The target was hydroxymyristoyl-ACP dehydratase from a Gammaproteobacteria bacterium.

Target sequence: MNNLPIELTAPIIVPRDHPSLADHFPSRPVAPGALVLDLMISAYLARFPQKKLVEIVVAKFLQPVAPAVVYTLTVSKGKNGSLVFKLLDANNHLLLTAAMRFEPR

Starting nanobody, numbered sequentially along the chain: EVQLVESGGGLVQPGGSLRLSCAASGRLSSTAAMGWFRQAPGQEREFVALIFRLTGITDYSDSAKGRFTISRDNAKNTVYLQMNSLKPEDTGVYFCAARDIYTGKGTYWGQGTQVTVSS

Folding the sequences together gives this model.
């Protein structure tokens, strides 16, 4: 099933001074994948606050995410009631894709 | 910790306009999203509009597109909803919402402001 309609477009940024980044990558910092997923979920919940996450079906980390860079999240419908989260840089390169399921609270 | 105070509601005739304001007090980061939801009696609260403070990216419900405009003044921690071409169906309590994407503490809600569109 193809998921063309976008349900959300949101900015994602990991602040340079995030505690999880301290002393981890002093010259070329890379944000932890779990943090990036949390930010994307939180952005989705800003639009859909009556939803709760029930499952991360799959997550693929394709490129490193740098702090202090603004990326674009898009969320669209996927298979079997799941949503497809995609994180893109300014050149539309895909950095992360995930399939997640949300339900009403 | 974050408090939201809405203002600007009132009674207006169909076709009229209102401008809602929501001021946030307390700590709200540049990565926060702020927006508006509304609730008519006997109905679930529904999404109206959202703005991401950092970039100004906006999202609108289908019923709001073309008639409502959300905007922000980050220096004042305030968002606005300009509502034009109001219809009786827009009647309800309008709630400001804010979510600090970064902290994960959930969504903060204001007390609501009544908008009544009636002859």
């Amino acid at each position: 099933m193809n998921n063309l309609p976008i349900e959300l477009t949101a900015p994602i940024i990991v602040p340079r001074d995030h505690p999880s980044l301290a002393d981890h990558f002093p010259s070329r910092p890379v944000a932890p994948g779990a943090l990036v997923l949390d930010l994307m979920i939180s952005a989705y919940l800003a639009r859909f606050p009556q939803k709760k996450l029930v499952e991360i079906v799959v997550a693929k980390f394709l490129q490193p995410v740098a702090p202090a860079v603004v990326y674009t999240l898009t969320v669209s419908k996927g298979k079997n009631g799941s949503l497809v989260f995609k994180l893109l840089d300014a050149n539309n390169h895909l950095l992360l894709t995930a399939a997640m399921r949300f339900e009403p609270r | 910790e974050v408090q939201l105070v809405e203002s600007g509601g009132g009674l207006v005739q169909p076709g009229g306009s209102l401008r809602l304001s929501c001021a946030a007090s307390g700590r709200l980061s540049s990565t926060a999203a702020m927006g508006w939801f509304r609730q008519a009696p006997g109905q679930e609260r529904e999404f109206v509009a959202l703005i991401f403070r950092l970039t100004g990216i906006t999202d609108y419900s289908d019923s709001a597109k073309g008639r409502f405009t959300i905007s922000r003044d980050n220096a004042k921690n305030t968002v606005y909803l300009q509502m034009n071409s109001l219809k009786p169906e827009d009647t309800g309590v309008y709630f400001c919402a804010a979510r600090d994407i970064y902290t994960g503490k959930g969504t903060y809600w204001g007390q609501g402001t009544q908008v009544t569109v009636s002859s």

All structures and binding outcomes were computational predictions, and none was measured by experiment.

## Round 1: Asp59Gln

Asp59, in the binder's CDR2, formed a salt bridge with target Arg47 and was replaced by glutamine. The calculation strongly disfavored the variant relative to the starting design, which remained the running best. The nanobody could no longer be placed reliably, probably because a neutral amide could not stand in for the negative charge paired with the arginine.

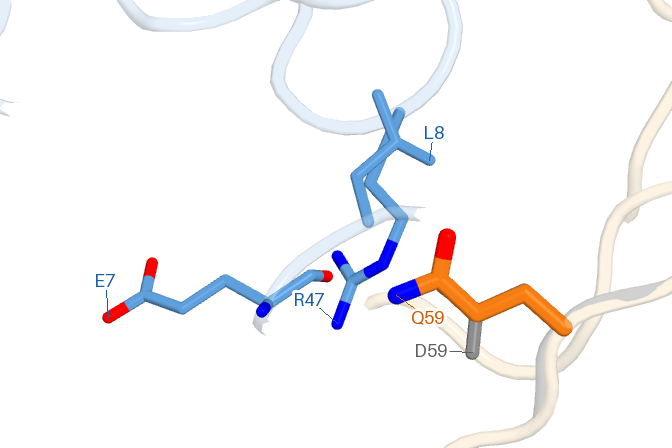
Asp59Gln overlaid on the earlier pose, with the old side chain in gray, the new one in orange, and target Glu7, Leu8 and Arg47 in blue. In every panel, a dashed line is a polar contact in that particular model; the text counts only contacts that most of the models share.

## Round 2: Leu50Asn

Asparagine replaced CDR2 Leu50, which rested against Ala46 and Arg47 on a target helix. This replacement was heavily disfavored and was discarded. No dependable model of the complex emerged. A polar amide was presumably a poor partner for the alanine methyl group and the hydrocarbon stem of the arginine.

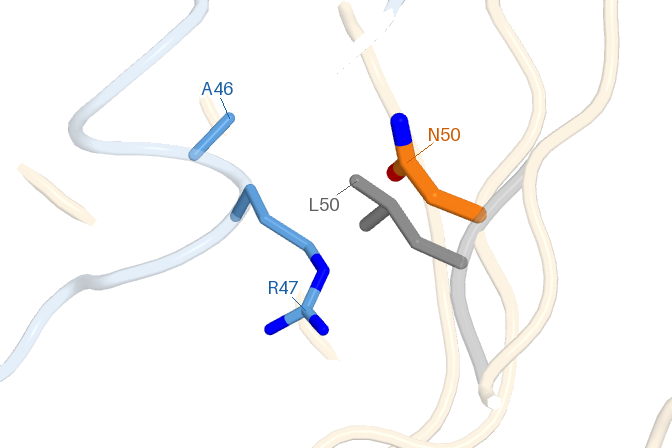
Leu50Asn beside target Ala46 and Arg47.

## Round 3: Tyr102Val

In CDR3, Tyr102 lay against the target loop residues Pro15 and His18. Its replacement by valine was disfavored by a wide margin, and the binding mode became uncertain. The short, branched side chain probably could not reach the surface that the aromatic ring had covered.

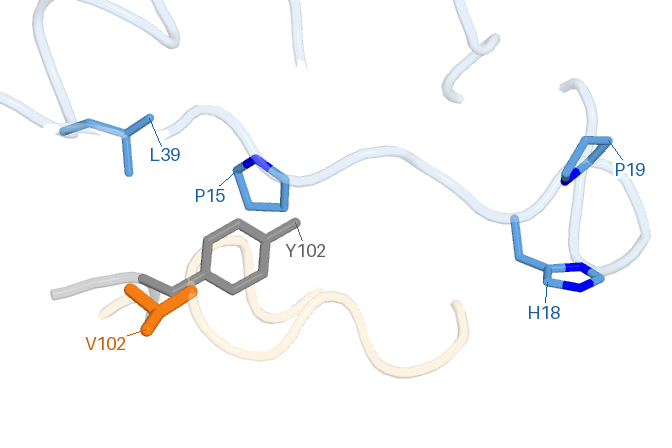
Tyr102Val with target Pro15, His18, Pro19 and Leu39.

## Round 4: Leu54Ile

Leu54 of CDR2, in contact with target Ile13, was exchanged for its isomer isoleucine. The calculation came out strongly against the change and gave no trustworthy placement. The contacts did not explain so large an effect, although branching closer to the backbone may have strained the binder's loop.

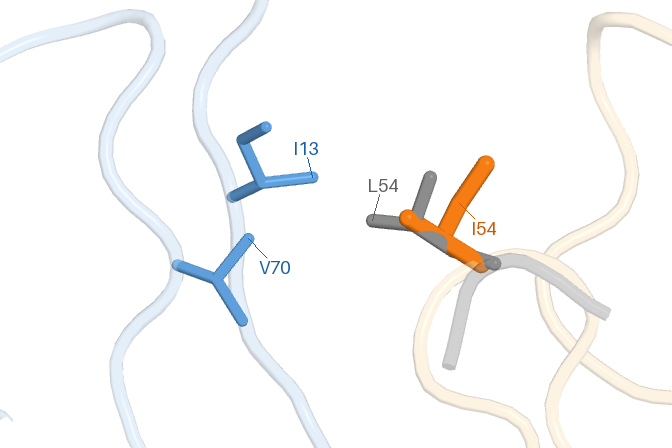
Leu54Ile overlaid on the earlier pose, near target Ile13 and Val70.

## Round 5: Thr31Asn

Thr31 in CDR1, which only grazed target Ile13, was changed to asparagine. The replacement was favored by the calculation and was carried forward in the new running best. Asn31 made fuller contact with Ile13, plausibly because its side chain extended farther from the backbone and closed a small gap.

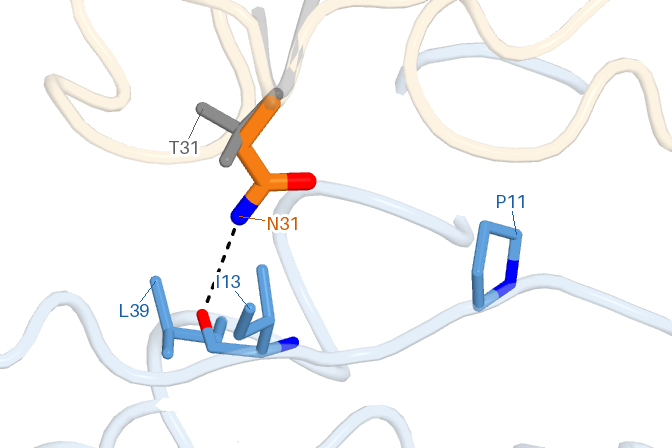
Thr31Asn with target Pro11, Ile13 and Leu39.

## Round 6: Ile101Pro

Proline was introduced at CDR3 Ile101, which touched target Leu39, Ser42 and Ala43 and hydrogen-bonded to Ser42 through its backbone. Compared with the running best, the variant was disfavored. The binder shifted, keeping contact with Leu39 and Ser42 but losing Ala43 and the hydrogen bond. Proline lacks an amide hydrogen and constrains the backbone, and either property could have contributed.

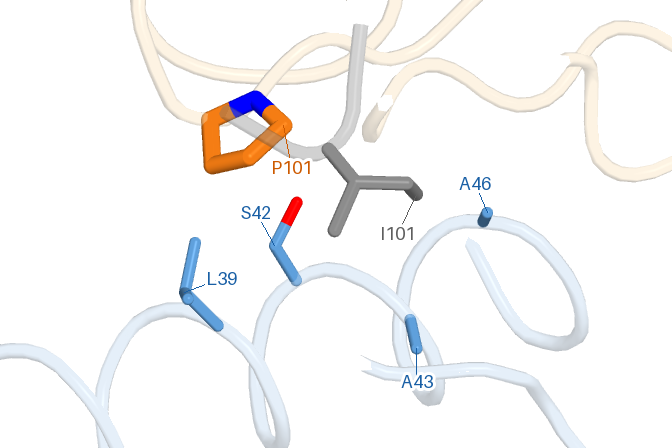
Ile101Pro with target Leu39, Ser42, Ala43 and Ala46.

## Round 7: Thr107Arg

Arginine replaced CDR3 Thr107, which made only glancing contact with target Leu45 and Pro49. The calculation strongly disfavored this variant, and its position on the target was poorly defined. The long, positive side chain may have crowded the edge of the interface or been repelled by nearby target Arg105.

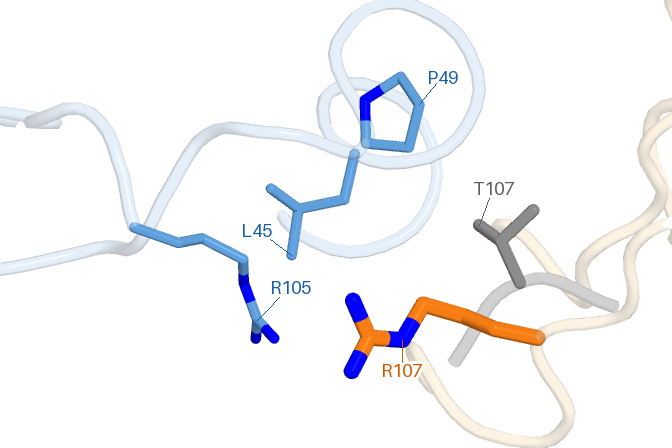
Thr107Arg overlaid on the earlier pose, near target Leu45, Pro49 and Arg105.

## Round 8: Tyr102Asn

Binder Tyr102, whose ring met target Pro15 and His18, was changed to asparagine. The result was heavily disfavored. The binder moved, and Asn102 merely brushed target Leu39, with both original contacts gone. Together with the valine result, this suggested that a small side chain, polar or not, could not fill the site.

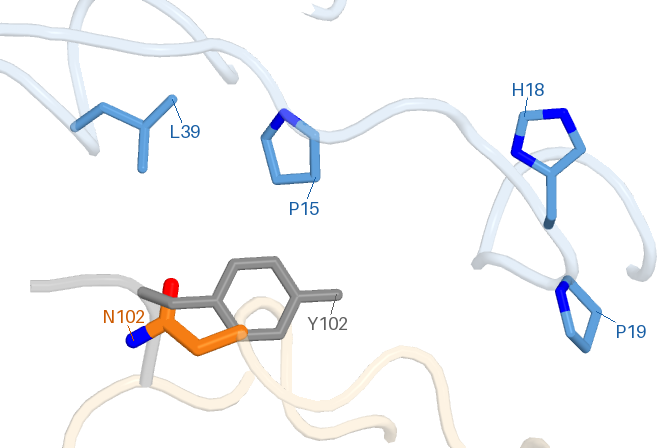
Tyr102Asn with target Pro15, His18, Pro19 and Leu39.

## Round 9: Leu50Pro

Proline took the place of binder Leu50, which sat against target Ala46 and Arg47. It was disfavored by a large margin, and no convincing complex was obtained. Like asparagine, proline probably lacked the nonpolar reach of leucine, and it may also have distorted the local backbone.

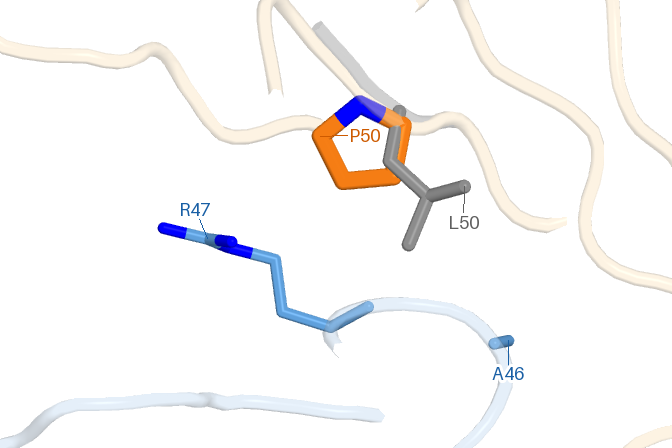
Leu50Pro overlaid on the earlier pose, beside target Ala46 and Arg47.

## Round 10: Asp59Leu

Binder Asp59, the salt-bridge partner of target Arg47, was replaced by leucine. The calculation sharply disfavored the replacement and left the binding mode unresolved. Since neither a polar nor a hydrophobic neutral residue had been tolerated, the negative charge was the likely requirement.

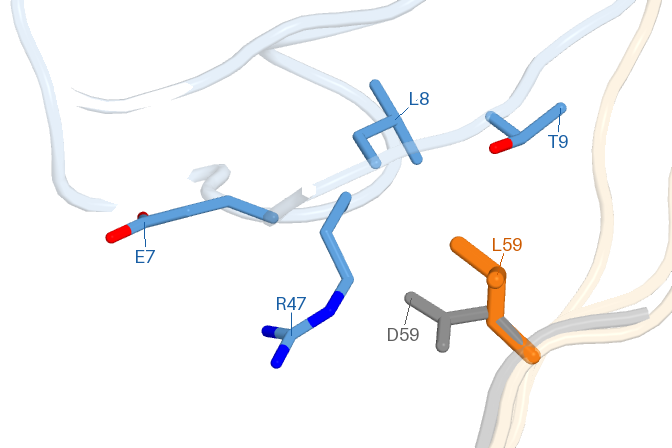
Asp59Leu overlaid on the earlier pose, near target Glu7, Leu8, Thr9 and Arg47.

## Round 11: Arg99Tyr

Arg99 of CDR3 hydrogen-bonded to the backbone and side chain of target Ser42 and lay along Ser42, Leu45 and Ala46. Tyrosine in its place was strongly disfavored. The variant had no reliable placement, presumably because a rigid ring with a hydroxyl group could not reproduce the bonding of a guanidinium group on a flexible stem.

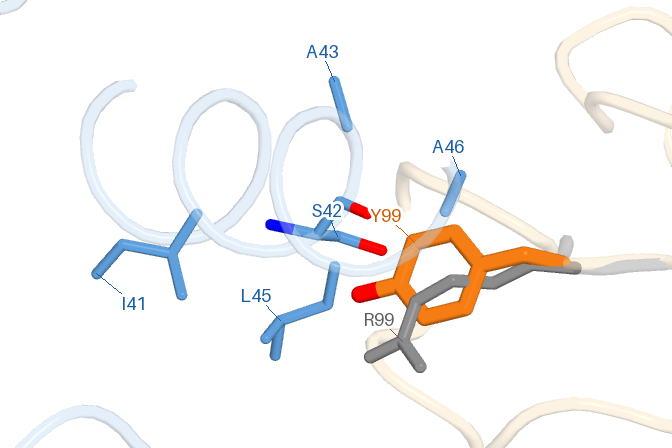
Arg99Tyr overlaid on the earlier pose, near target Ser42, Leu45 and Ala46.

## Round 12: Arg99Leu

Leucine was next substituted for binder Arg99, which bonded to target Ser42 and touched Leu45 and Ala46. This too was heavily disfavored by the calculation, with no well-defined complex. Leucine offered nonpolar surface but no side-chain hydrogen bonds, suggesting that hydrophobic contact alone was insufficient here.

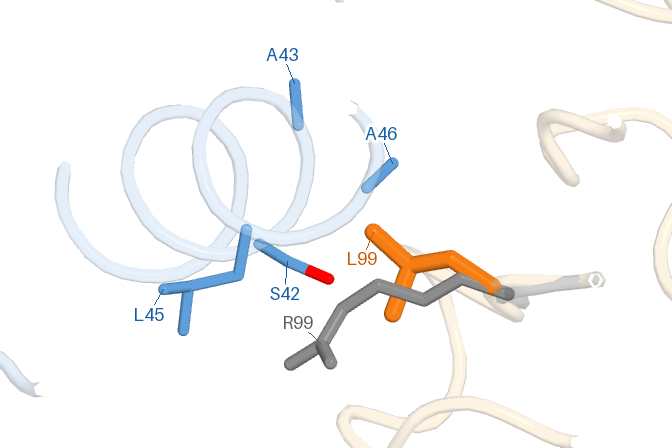
Arg99Leu overlaid on the earlier pose, near target Ser42, Ala43, Leu45 and Ala46.

## Round 13: Thr55Glu

Thr55 in CDR2, which rested on target Pro11, was changed to glutamate. The calculation favored the replacement, which joined Thr31Asn in the running best. Glu55 kept the Pro11 contact and also reached target Val70, while binder Leu54 gained contact with Pro11. No salt bridge appeared, so the benefit more likely came from added length and a closer fit of the loop than from charge pairing.

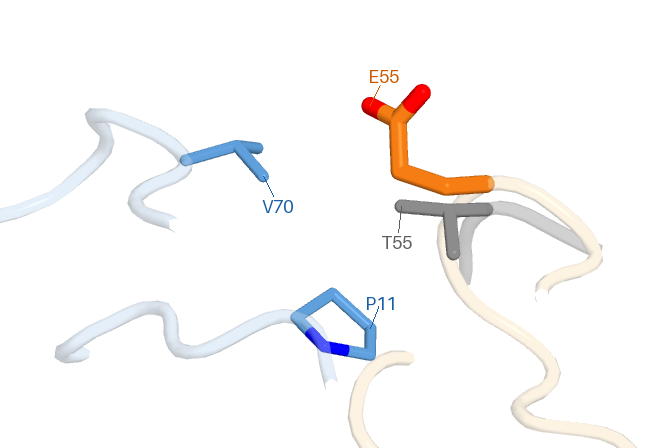
Thr55Glu with target Pro11 and Val70.

## Round 14: Leu54Arg

Binder Leu54, now touching target Pro11, Ile13 and Val70, was replaced by arginine. The variant was disfavored and was set aside. Arg54 only skimmed Ile13, and binder Phe52 lost its contact with target Leu8. A long, charged side chain probably fitted this nonpolar patch poorly and disturbed the neighboring part of CDR2.

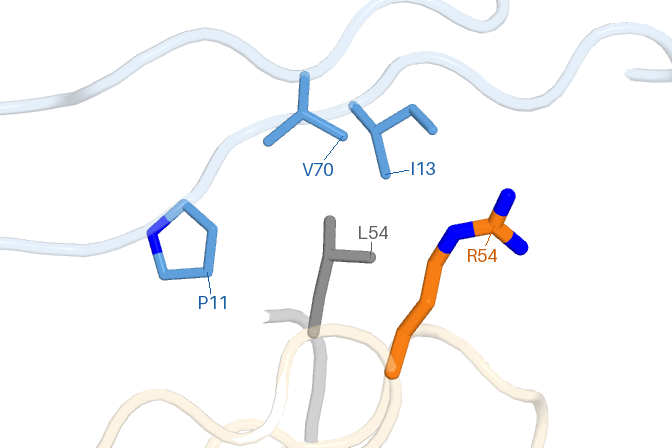
Leu54Arg with target Pro11, Ile13 and Val70.

## Round 15: Tyr102Phe

Phenylalanine replaced binder Tyr102, removing the hydroxyl group from the side chain that touched target Pro15 and His18. The calculation was essentially indifferent, and the running best kept tyrosine. Phe102 retained Pro15 but not His18. Set against valine and asparagine, this implied that the ring mattered much more than the hydroxyl group or the histidine contact.

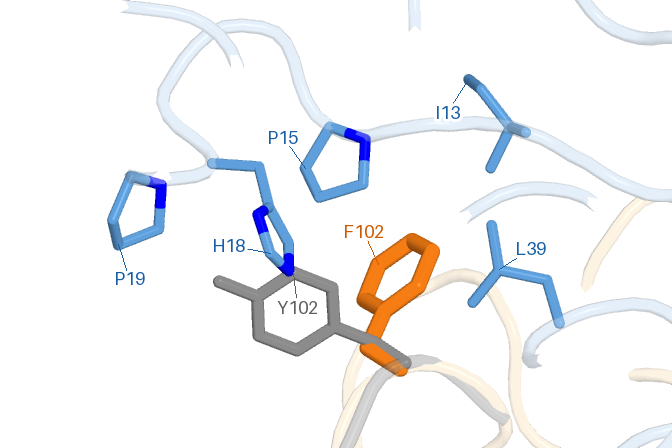
Tyr102Phe with target Ile13, Pro15, His18, Pro19 and Leu39.

## Round 16: Asn31Val

In the running best, binder Asn31 both touched target Ile13 and hydrogen-bonded to its backbone. Replacing it with valine was disfavored by the calculation. Val31 made no consistent target contact, and the losses extended to CDR3: Arg99 no longer nestled against target Ser42, and Ile101 lost its hydrogen bond to Ser42 and its contact with Ala43. Valine, short and branched like the original threonine, probably lacked the reach and the amide needed to steady this side of the interface.

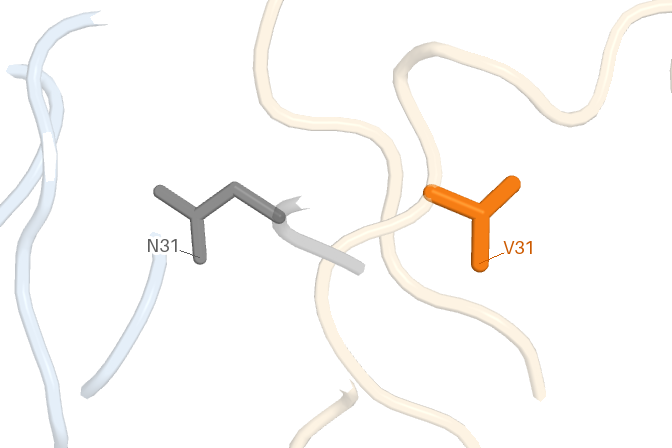
Asn31Val, with the earlier binder overlaid on the new pose.

## Round 17: Arg99Thr

Threonine was placed at binder position 99, where arginine bonded to target Ser42 and ran alongside Leu45 and Ala46. The change was strongly disfavored, and the nanobody's placement became unreliable. Although threonine can form hydrogen bonds, it was probably too short to reach Ser42.

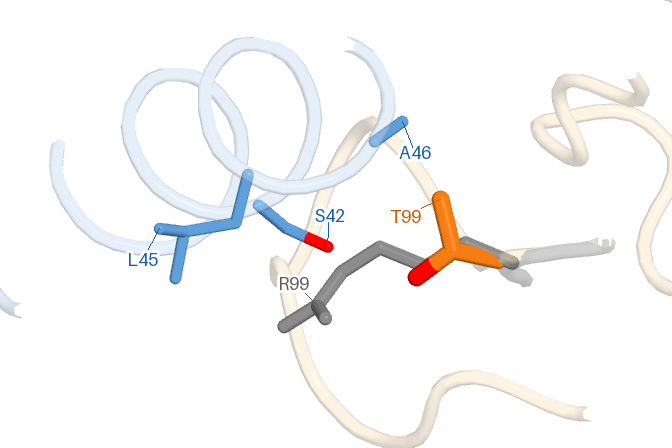
Arg99Thr overlaid on the earlier pose, near target Ser42, Leu45 and Ala46.

## The final design and the target's preferences

The best design overall carried Thr31Asn and Thr55Glu. It was strongly favored over the starting nanobody, and its interface was predicted with confidence.

Final sequence: EVQLVESGGGLVQPGGSLRLSCAASGRLSSNAAMGWFRQAPGQEREFVALIFRLEGITDYSDSAKGRFTISRDNAKNTVYLQMNSLKPEDTGVYFCAARDIYTGKGTYWGQGTQVTVSS

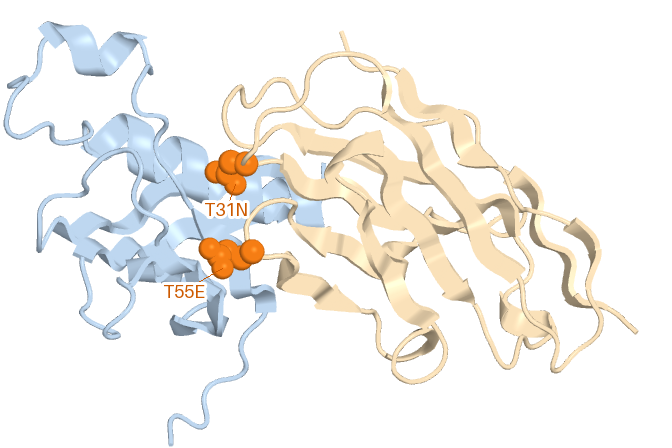
The final complex, with the target in pale blue, the binder in pale orange, and Asn31 and Glu55 as orange spheres.

Along the target's helical surface, the predictions favored a binder with a negative charge at position 59 for Arg47, leucine at 50 against Ala46 and Arg47, and arginine at 99 and isoleucine at 101 bonding to Ser42 through side chain and backbone, respectively. Around target Pro11, Ile13, Pro15 and Val70, they favored an asparagine amide at binder position 31, leucine at 54, the longer glutamate at 55, and an aromatic ring at 102. Binder Phe37, Phe47, Phe52, Ile57 and Trp109 supplied further nonpolar contacts but were never varied.

The calculation argued against neutralizing Asp59, replacing Arg99, removing the ring at 102, or introducing proline at 50 or 101. It likewise disfavored asparagine at 50, valine at 31 and arginine at 54 or 107. Even isoleucine was strongly disfavored at 54, suggesting that predicted binding there depended on side-chain shape as well as hydrophobicity.